# Shaping an antibody interface against the toxin CcdB

This site on CcdB, a toxin from Enterobacteriaceae, posed a problem of mixed chemistry. Charged lysines and a small polar loop lay beside hydrophobic side chains, so an antibody Fv had to cover nonpolar surface without leaving buried polar groups short of partners. All structures and binding effects here were model predictions, and experiments might show otherwise.

Target sequence: MEQYCAYENTGSGKKVFPYLINLQHPVANVLKHILVAPVIEQNQLPDTQPPTKICPVITIAGQTYIVMTHMMAGLPQKELGKRVADLTADRAALRDAIAFLINGY

Starting Fv: VH: EVQLVQSGAEVKKPGSSVKVSCKASGGIFRHYYISWVRQAPGQGLEWMGVIIHVLGTTNYAQKFQGRVTITADESTSTAYMELSSLRSEDTAVYYCARDHLFPRSGASWGQGTLVTVSS VL: NFMLTQPHSVSESPGKTVTISCTRSSGSIGSDDVQWYQQRPGSAPTTVIYENSNRASGVPDRFSGSIDSSSNSASLTISGLKTEDEADYYCQSDGSDITSAVFGGGTKLTVL

A model of the two together, with the target as the first chain:
Amino acid sequence: MEQYCAYENTGSGKKVFPYLINLQHPVANVLKHILVAPVIEQNQLPDTQPPTKICPVITIAGQTYIVMTHMMAGLPQKELGKRVADLTADRAALRDAIAFLINGY
Amino acid sequence: EVQLVQSGAEVKKPGSSVKVSCKASGGIFRHYYISWVRQAPGQGLEWMGVIIHVLGTTNYAQKFQGRVTITADESTSTAYMELSSLRSEDTAVYYCARDHLFPRSGASWGQGTLVTVSS
Amino acid sequence: NFMLTQPHSVSESPGKTVTISCTRSSGSIGSDDVQWYQQRPGSAPTTVIYENSNRASGVPDRFSGSIDSSSNSASLTISGLKTEDEADYYCQSDGSDITSAVFGGGTKLTVL
Repeated sequence: MEQYCAYENTGSGKKVFPYLINLQHPVANVLKHILVAPVIEQNQLPDTQPPTKICPVITIAGQTYIVMTHMMAGLPQKELGKRVADLTADRAALRDAIAFLINGY
Repeated sequence: EVQLVQSGAEVKKPGSSVKVSCKASGGIFRHYYISWVRQAPGQGLEWMGVIIHVLGTTNYAQKFQGRVTITADESTSTAYMELSSLRSEDTAVYYCARDHLFPRSGASWGQGTLVTVSS
Repeated sequence: NFMLTQPHSVSESPGKTVTISCTRSSGSIGSDDVQWYQQRPGSAPTTVIYENSNRASGVPDRFSGSIDSSSNSASLTISGLKTEDEADYYCQSDGSDITSAVFGGGTKLTVL
């Protein structure tokens, strides 16, 4: 499982959150769980959306998704399906969202 | 302690409205969705609708569209279901249920509220 | 839209295994997650299985859920059947909408 890549959600909440972003550095791959953030289609959210600093906007297969960073969770690797996107170009935004949640800046 | 506590039984006349409350304890209210399900005497479970607070979204079963309104008050951790233009066939036990949006953990159910519609 | 069909009743002896079926009328059973609820007489439902095969907290491992694409159905299996398992059982699928739900008609389980 590659860090900052999006995977199909084959497990919990897949109807609402079709993809999961692997946030976990490979150094922690000895752990059986992977830290992920779920994503939701932008059009499923109301006009008043979460701040993009906390919940970055990304594109997967031409569709716009919101990363629900504040809902990140550790999941068994088996709940991640096929890799669907490489989001390393979004690494800074994803990392900054996590840092903001933890540190407030 | 995670519990859903519903308001008490009600007796209503045809043509009136009823508003049932469902107070959630425990957890962060906005991280759940809350569904309403009813059960007429001797019948099965019938889905009425859902509120997903974090999405700002409600969705209603077609059968109840126009008669049901589901709302929530995050400050009191309470969801409400209002059913208008009551008929005798609306006599049922009304349940609320909630589950985490992500990851899901299985729905927790309220104790039920009997609404009786009689002239 | 689709319907979920359950047998009206099933019965089996204590200690045996029972399977309750939930057949989907159109579209694939695998497209939308299936939940299972237990309802004892006079009581609110409680969740037994969510998302096809996950047991809810506190549910014994003798309860299991599965789906089968060839029969287009979900199943609840109860092994080591106990008299306390006598109840109505409902399957429920997430609907074709992101936020809707479909219930089966329910199955009365008699343990005798």

Binder residues carry the prefix H: or L: for the heavy or light chain, and target residues carry none. Numbering is sequential along each chain rather than following an antibody scheme. Each mutant was made from the best design so far and compared with it.

## The lysines and the hydrophobic patch

The first change, L:D32W, replaced a CDR-L1 aspartate that formed a salt bridge with K15. The mutant ranked far lower than the starting design. It had no reliable binding pose, so the tryptophan's contacts were unknown. Losing the charge pair, adding a bulky ring, or both could have been responsible.

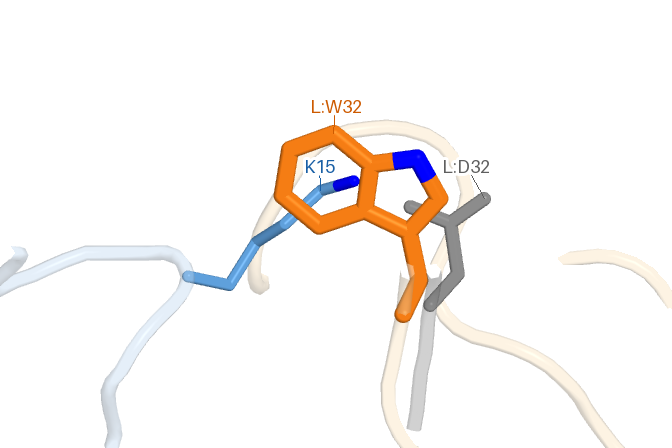
L:D32W laid onto the earlier design's pose near K15, with the old side chain gray, the new one orange and the target residue blue. Only one of the repeated predictions is pictured each time, with dashes for its possible hydrogen bonds; the description keeps to bonds found in a majority of the models.

H:L55N and H:F102T came together. The CDR-H2 leucine had rested against I40, and the CDR-H3 phenylalanine among F17, L20, P38 and L75. The modelled interaction got much weaker, and the Fv could not be placed with confidence. Smaller or more polar side chains probably covered this greasy surface poorly, though the two effects could not be separated.

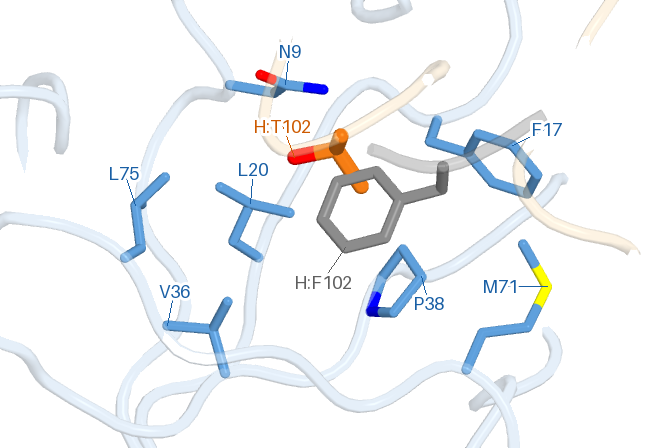
H:F102T among target residues including F17, L20, P38 and L75.

H:F102Y added a hydroxyl to the ring in that same patch, while L:I98D replaced a CDR-L3 isoleucine lying against K15 and V16. The pair was predicted to be deleterious. No dependable pose emerged, but either change may have put a polar group where shedding water was costly. A nearby lysine did not guarantee that an aspartate would fit.

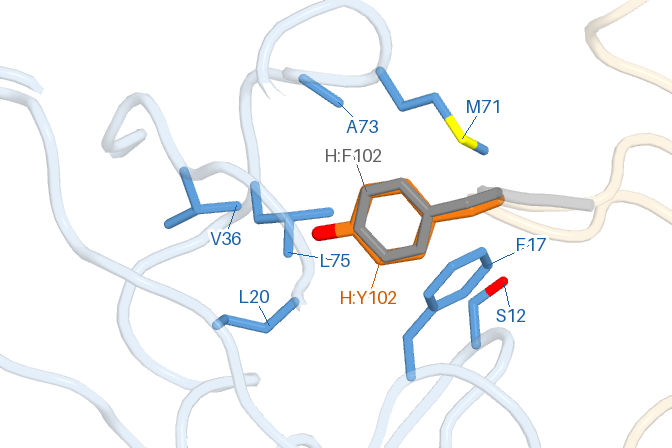
H:F102Y with nearby target residues including F17, L20, V36 and L75.

H:F102Y was then combined with L:I98Y, altering the ring beside F17 and L20 and the isoleucine on K15 and V16. This mutant ranked far lower, and its geometry was uncertain. Since the previous mutant shared H:F102Y, tyrosine seemed even less suitable than aspartate at L:98 in that background, perhaps because of its bulk.

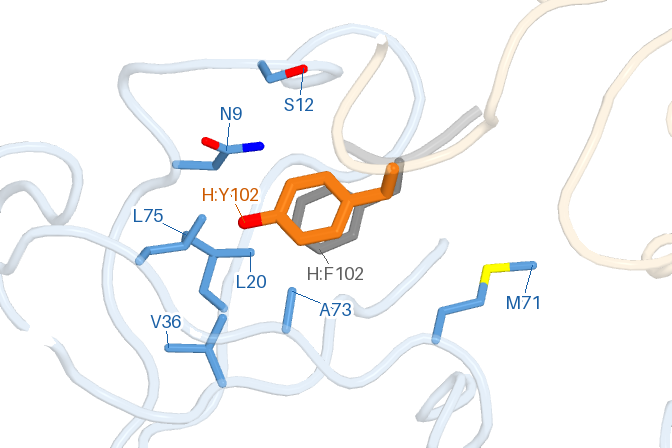
H:F102Y with target neighbours including N9, L20, A73 and L75.

Next, H:L55H and H:L101V replaced the leucines touching I40 and F17, respectively. The modelled interaction got weaker. Without a trustworthy pose the reason remained a guess: histidine is more polar than leucine, and valine has a shorter reach, so either could have loosened the packing.

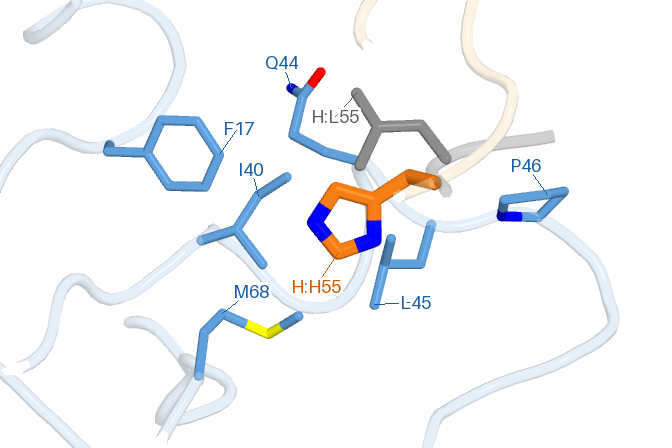
H:L55H near target residues including F17, I40, Q44 and P46.

L:D32A removed the carboxylate paired with K15, and L:I98Y enlarged the side chain against K15 and V16. Together they were predicted to be strongly deleterious, with no well-defined pose. Both small and large replacements of L:D32 had now fared poorly, consistent with a need for its charge, although L:I98Y could also have explained this result. The starting design remained the best so far.

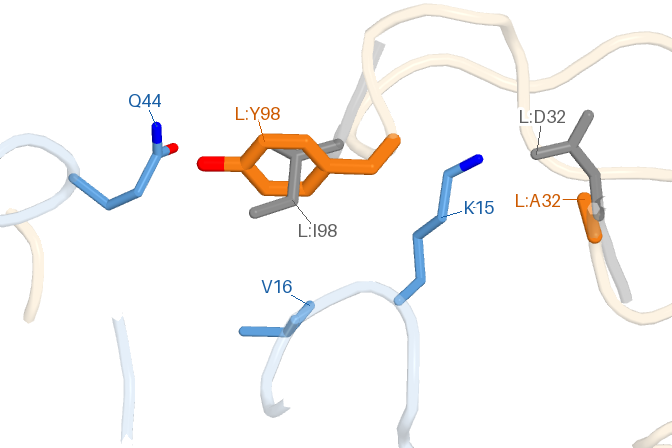
L:I98Y and L:D32A laid onto the earlier design's pose, beside K15, V16 and Q44.

## The surface around Q44 and F17

H:T57R lengthened a CDR-H2 residue that had only grazed Q44. The mutant ranked higher and became the best design so far. The arginine formed a hydrogen bond with Q44, and elsewhere H:P103 gained contact with A73. Its long side chain, tipped with hydrogen-bond donors, probably bridged a gap that threonine could not.

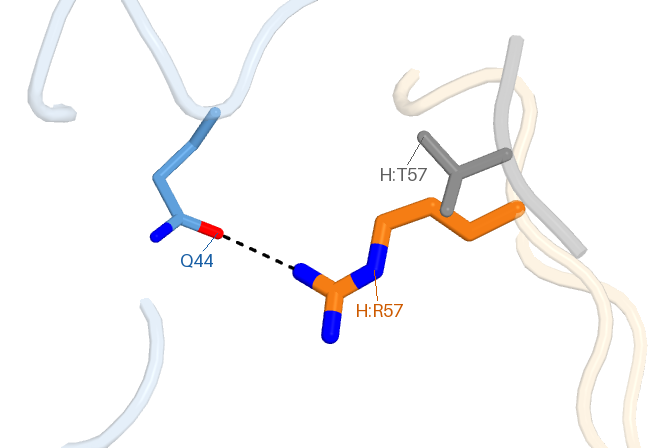
H:T57R beside target residue Q44.

With H:R57 in place, H:L55K was paired with L:G95D. The leucine now lightly brushed V16, I40, Q44, L45 and P46, and the CDR-L3 glycine's backbone hydrogen-bonded to K15. A weaker modelled interaction resulted. H:K55 lay against Q44 and hydrogen-bonded to it, but L:D95 made no consistent target contact. The lost backbone bond, or a charge close to hydrophobic residues, may have outweighed the new bond.

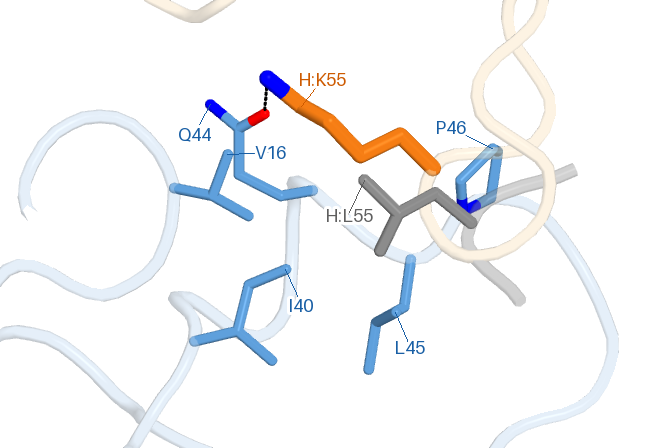
H:L55K with V16, I40, Q44, L45 and P46.

H:L101Y put an aromatic ring in place of the CDR-H3 leucine touching F17. It was predicted to be deleterious and was not kept. The tyrosine still touched F17, so the contacts did not explain the decline.

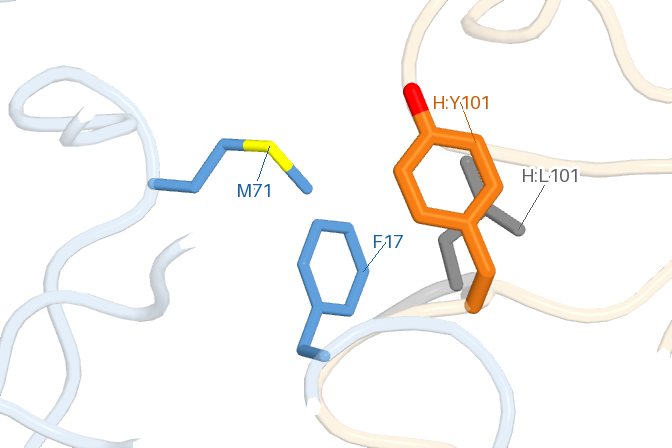
H:L101Y beside F17 and M71.

## CDR-H3 between S12 and E79

H:P103M replaced a proline resting on A73 and L75, and H:G106A changed a glycine with no stable target contact. The modelled interaction got much stronger, and both changes entered the best design so far. The methionine lay against L75 and E79, while the alanine still lacked a steady partner. The pose also shifted: H:H31 gained a hydrogen bond to the M72 backbone and contact with A73, and H:Y33 met S12. Meanwhile, L:E51 and the H:R104 backbone lost their bonds to S12.

Replacing proline frees a backbone, whereas replacing glycine restricts it, so the pair may have reshaped CDR-H3 into a better fit. Neither change was tested alone.

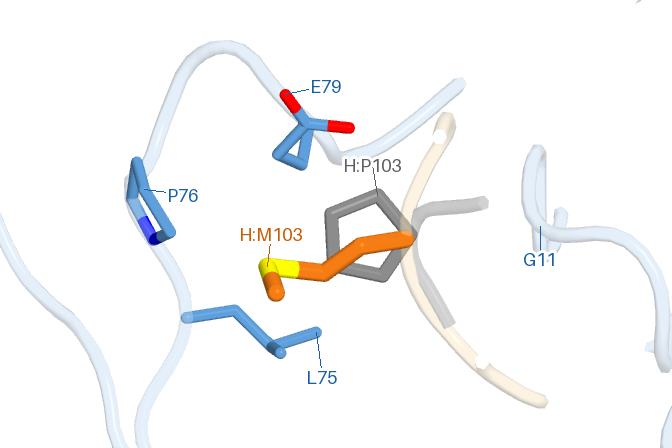
H:P103M near G11, L75, P76 and E79, with the old binder laid onto the new pose.

H:D99E extended an acidic side chain that sat against S12. The ranking was about the same, and the aspartate stayed. Glutamate added a hydrogen bond to S12 and H:R104 gained one to T10, but the H:H100 backbone lost one to S12. These gains and losses may have cancelled.

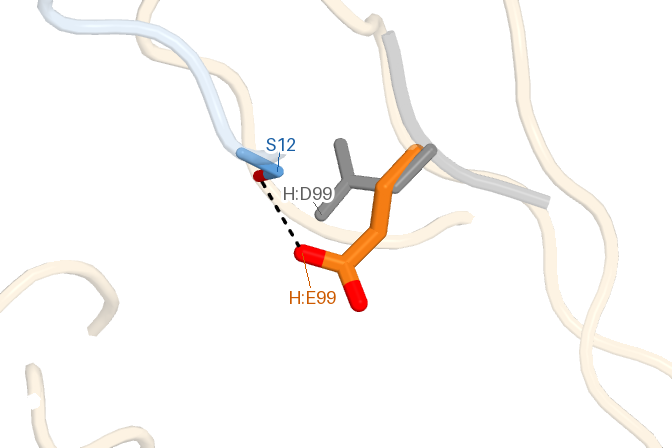
H:D99E beside S12.

H:R57K and H:R104K exchanged two arginines for lysines. H:R57 had hydrogen-bonded to the side chain and backbone of Q44, while H:R104 had touched T10 and bonded to E79 through its own backbone. The exchange was predicted to be neutral and was not carried forward. Of those contacts, only the bond to the Q44 backbone disappeared, suggesting that either long, basic side chain could serve.

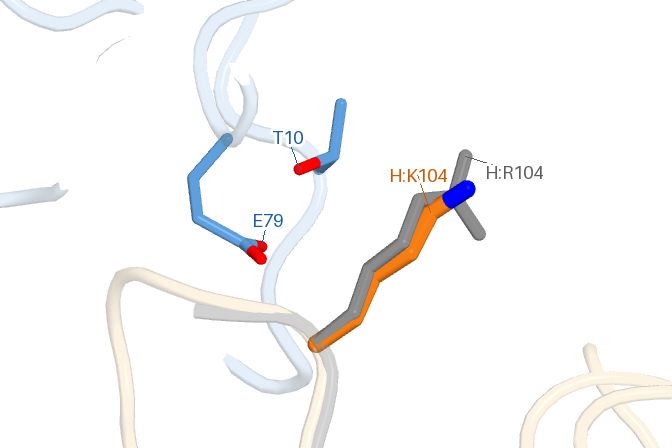
H:R104K with T10 and E79.

H:H100Q changed a histidine whose backbone hydrogen-bonded with S12, and L:D94E lengthened an aspartate in faint contact with K15. The mutant ranked far lower. Glutamine kept the backbone-to-backbone bond with S12 but lost the bond to its side chain, and L:E94 only skimmed S12 and K15. H:D99 gained a bond to S12, while H:H31 lost its bond to M72. These modest shifts did not readily explain so large a drop; either original residue may have supported the shape of its loop.

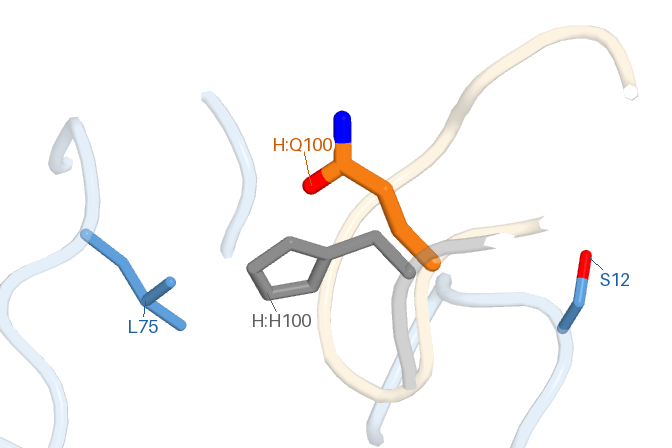
H:H100Q with S12 and L75.

## The stretch from T10 to V16

H:Y33L replaced a CDR-H1 tyrosine lying on S12, and L:T99L replaced a CDR-L3 threonine that scarcely reached V16. The combination was predicted to be beneficial and became the best design so far. H:L33 kept contact with S12, and L:L99 settled against V16. Elsewhere, H:H31 lost its bond to M72, and H:L101 stopped packing against G13 and F17. Better hydrophobic coverage of V16 was a plausible reason for the gain, but the smaller side chain at H:33 could also have contributed.

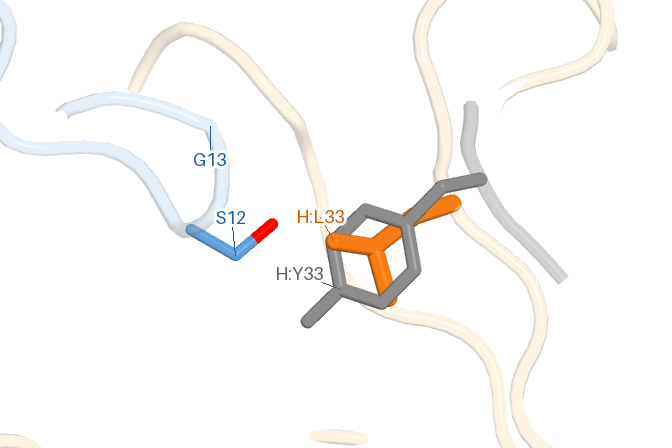
H:Y33L beside S12 and G13.

H:D99T and L:D33W removed two aspartates, the first touching S12 and the second forming a salt bridge with K14. The modelled interaction was essentially unchanged, and neither change was kept. Threonine hydrogen-bonded to S12, and tryptophan lay against T10 and K14. These contacts may have offset the lost charge pair, since lysine offers a hydrocarbon stem as well as a charged tip.

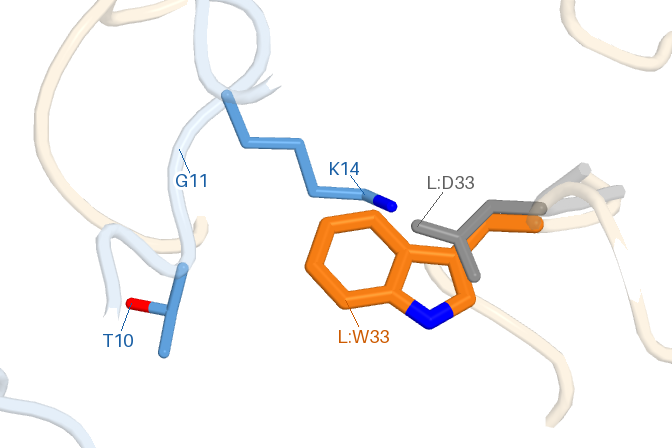
L:D33W with T10, G11 and K14.

## The pocket at L20 and P38

H:F102K placed a charge where phenylalanine had nestled among F17, L20, P38, A73 and L75. This single change was predicted to be strongly deleterious, and no reliable pose was found. Lysine probably could neither match the ring's packing nor satisfy its charge in such nonpolar surroundings.

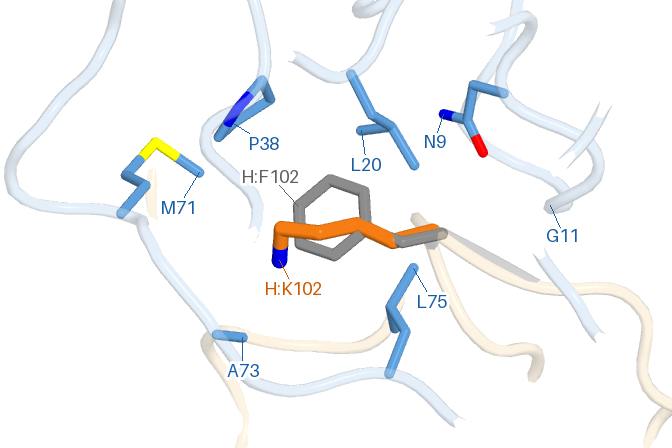
H:F102K among target residues including L20, P38, M71, A73 and L75.

H:F102L put a smaller hydrophobic residue into the same pocket, while H:R104L replaced the arginine against T10. The mutant ranked lower. H:L102 held only L20 and P38, and H:L104 made glancing contact with T10, G11 and E79. H:R30 gained a hydrogen bond to the backbone of target H70, and H:H31 to those of M71 and M72, but H:L55 lost contact with M71. An underfilled pocket was a likely cause, although the arginine's removal may have shared the cost.

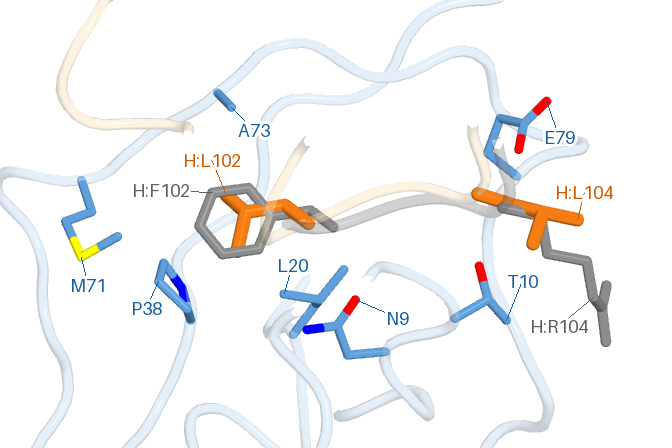
H:F102L and H:R104L near target residues including T10, L20, P38 and E79.

## The whole interface

The overall best design carried H:Y33L, H:T57R, H:P103M, H:G106A and L:T99L. It ranked far higher than the start, and its interface was predicted with confidence.

Final Fv: VH: EVQLVQSGAEVKKPGSSVKVSCKASGGIFRHYLISWVRQAPGQGLEWMGVIIHVLGRTNYAQKFQGRVTITADESTSTAYMELSSLRSEDTAVYYCARDHLFMRSAASWGQGTLVTVSS VL: NFMLTQPHSVSESPGKTVTISCTRSSGSIGSDDVQWYQQRPGSAPTTVIYENSNRASGVPDRFSGSIDSSSNSASLTISGLKTEDEADYYCQSDGSDILSAVFGGGTKLTVL

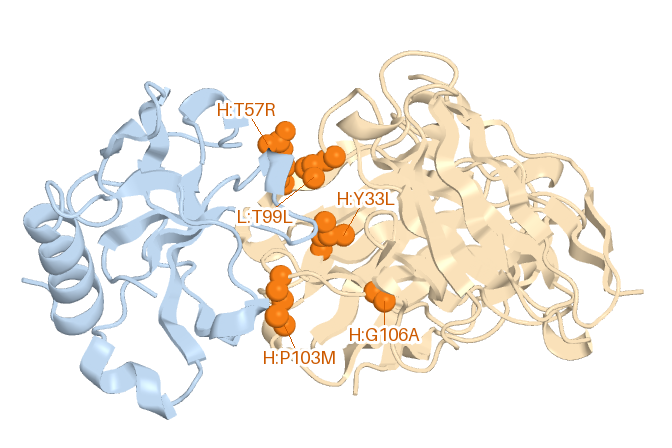
The final complex, with the target pale blue, the binder pale orange and side chains that differ from the start as orange spheres.

The predictions favored a hydrophobic center, with phenylalanine at H:102 against F17, L20, P38, A73 and L75. Around it they favored aliphatic side chains: leucine at H:55 on F17, I40, P46 and M71, isoleucine at L:98 on K15 and V16, and leucine at L:99 on V16. The last was supported only together with H:L33, just as H:M103 was supported only together with H:A106.

At the polar edges, they favored an aspartate at L:32 for K15 and a long hydrogen-bond donor at H:57 for Q44. H:H100 and H:L101 held the target's N9 to G13 loop through their backbones, and mutants that replaced either ranked lower. H:99 appeared more tolerant, as did L:33 opposite K14 in one paired test.

The changes to avoid, by these predictions, were lysine at H:102, tyrosine at H:101 and tryptophan at L:32. Paired mutants also argued, less directly, against smaller or more polar residues at H:102, polar residues at H:55, and aspartate or tyrosine at L:98.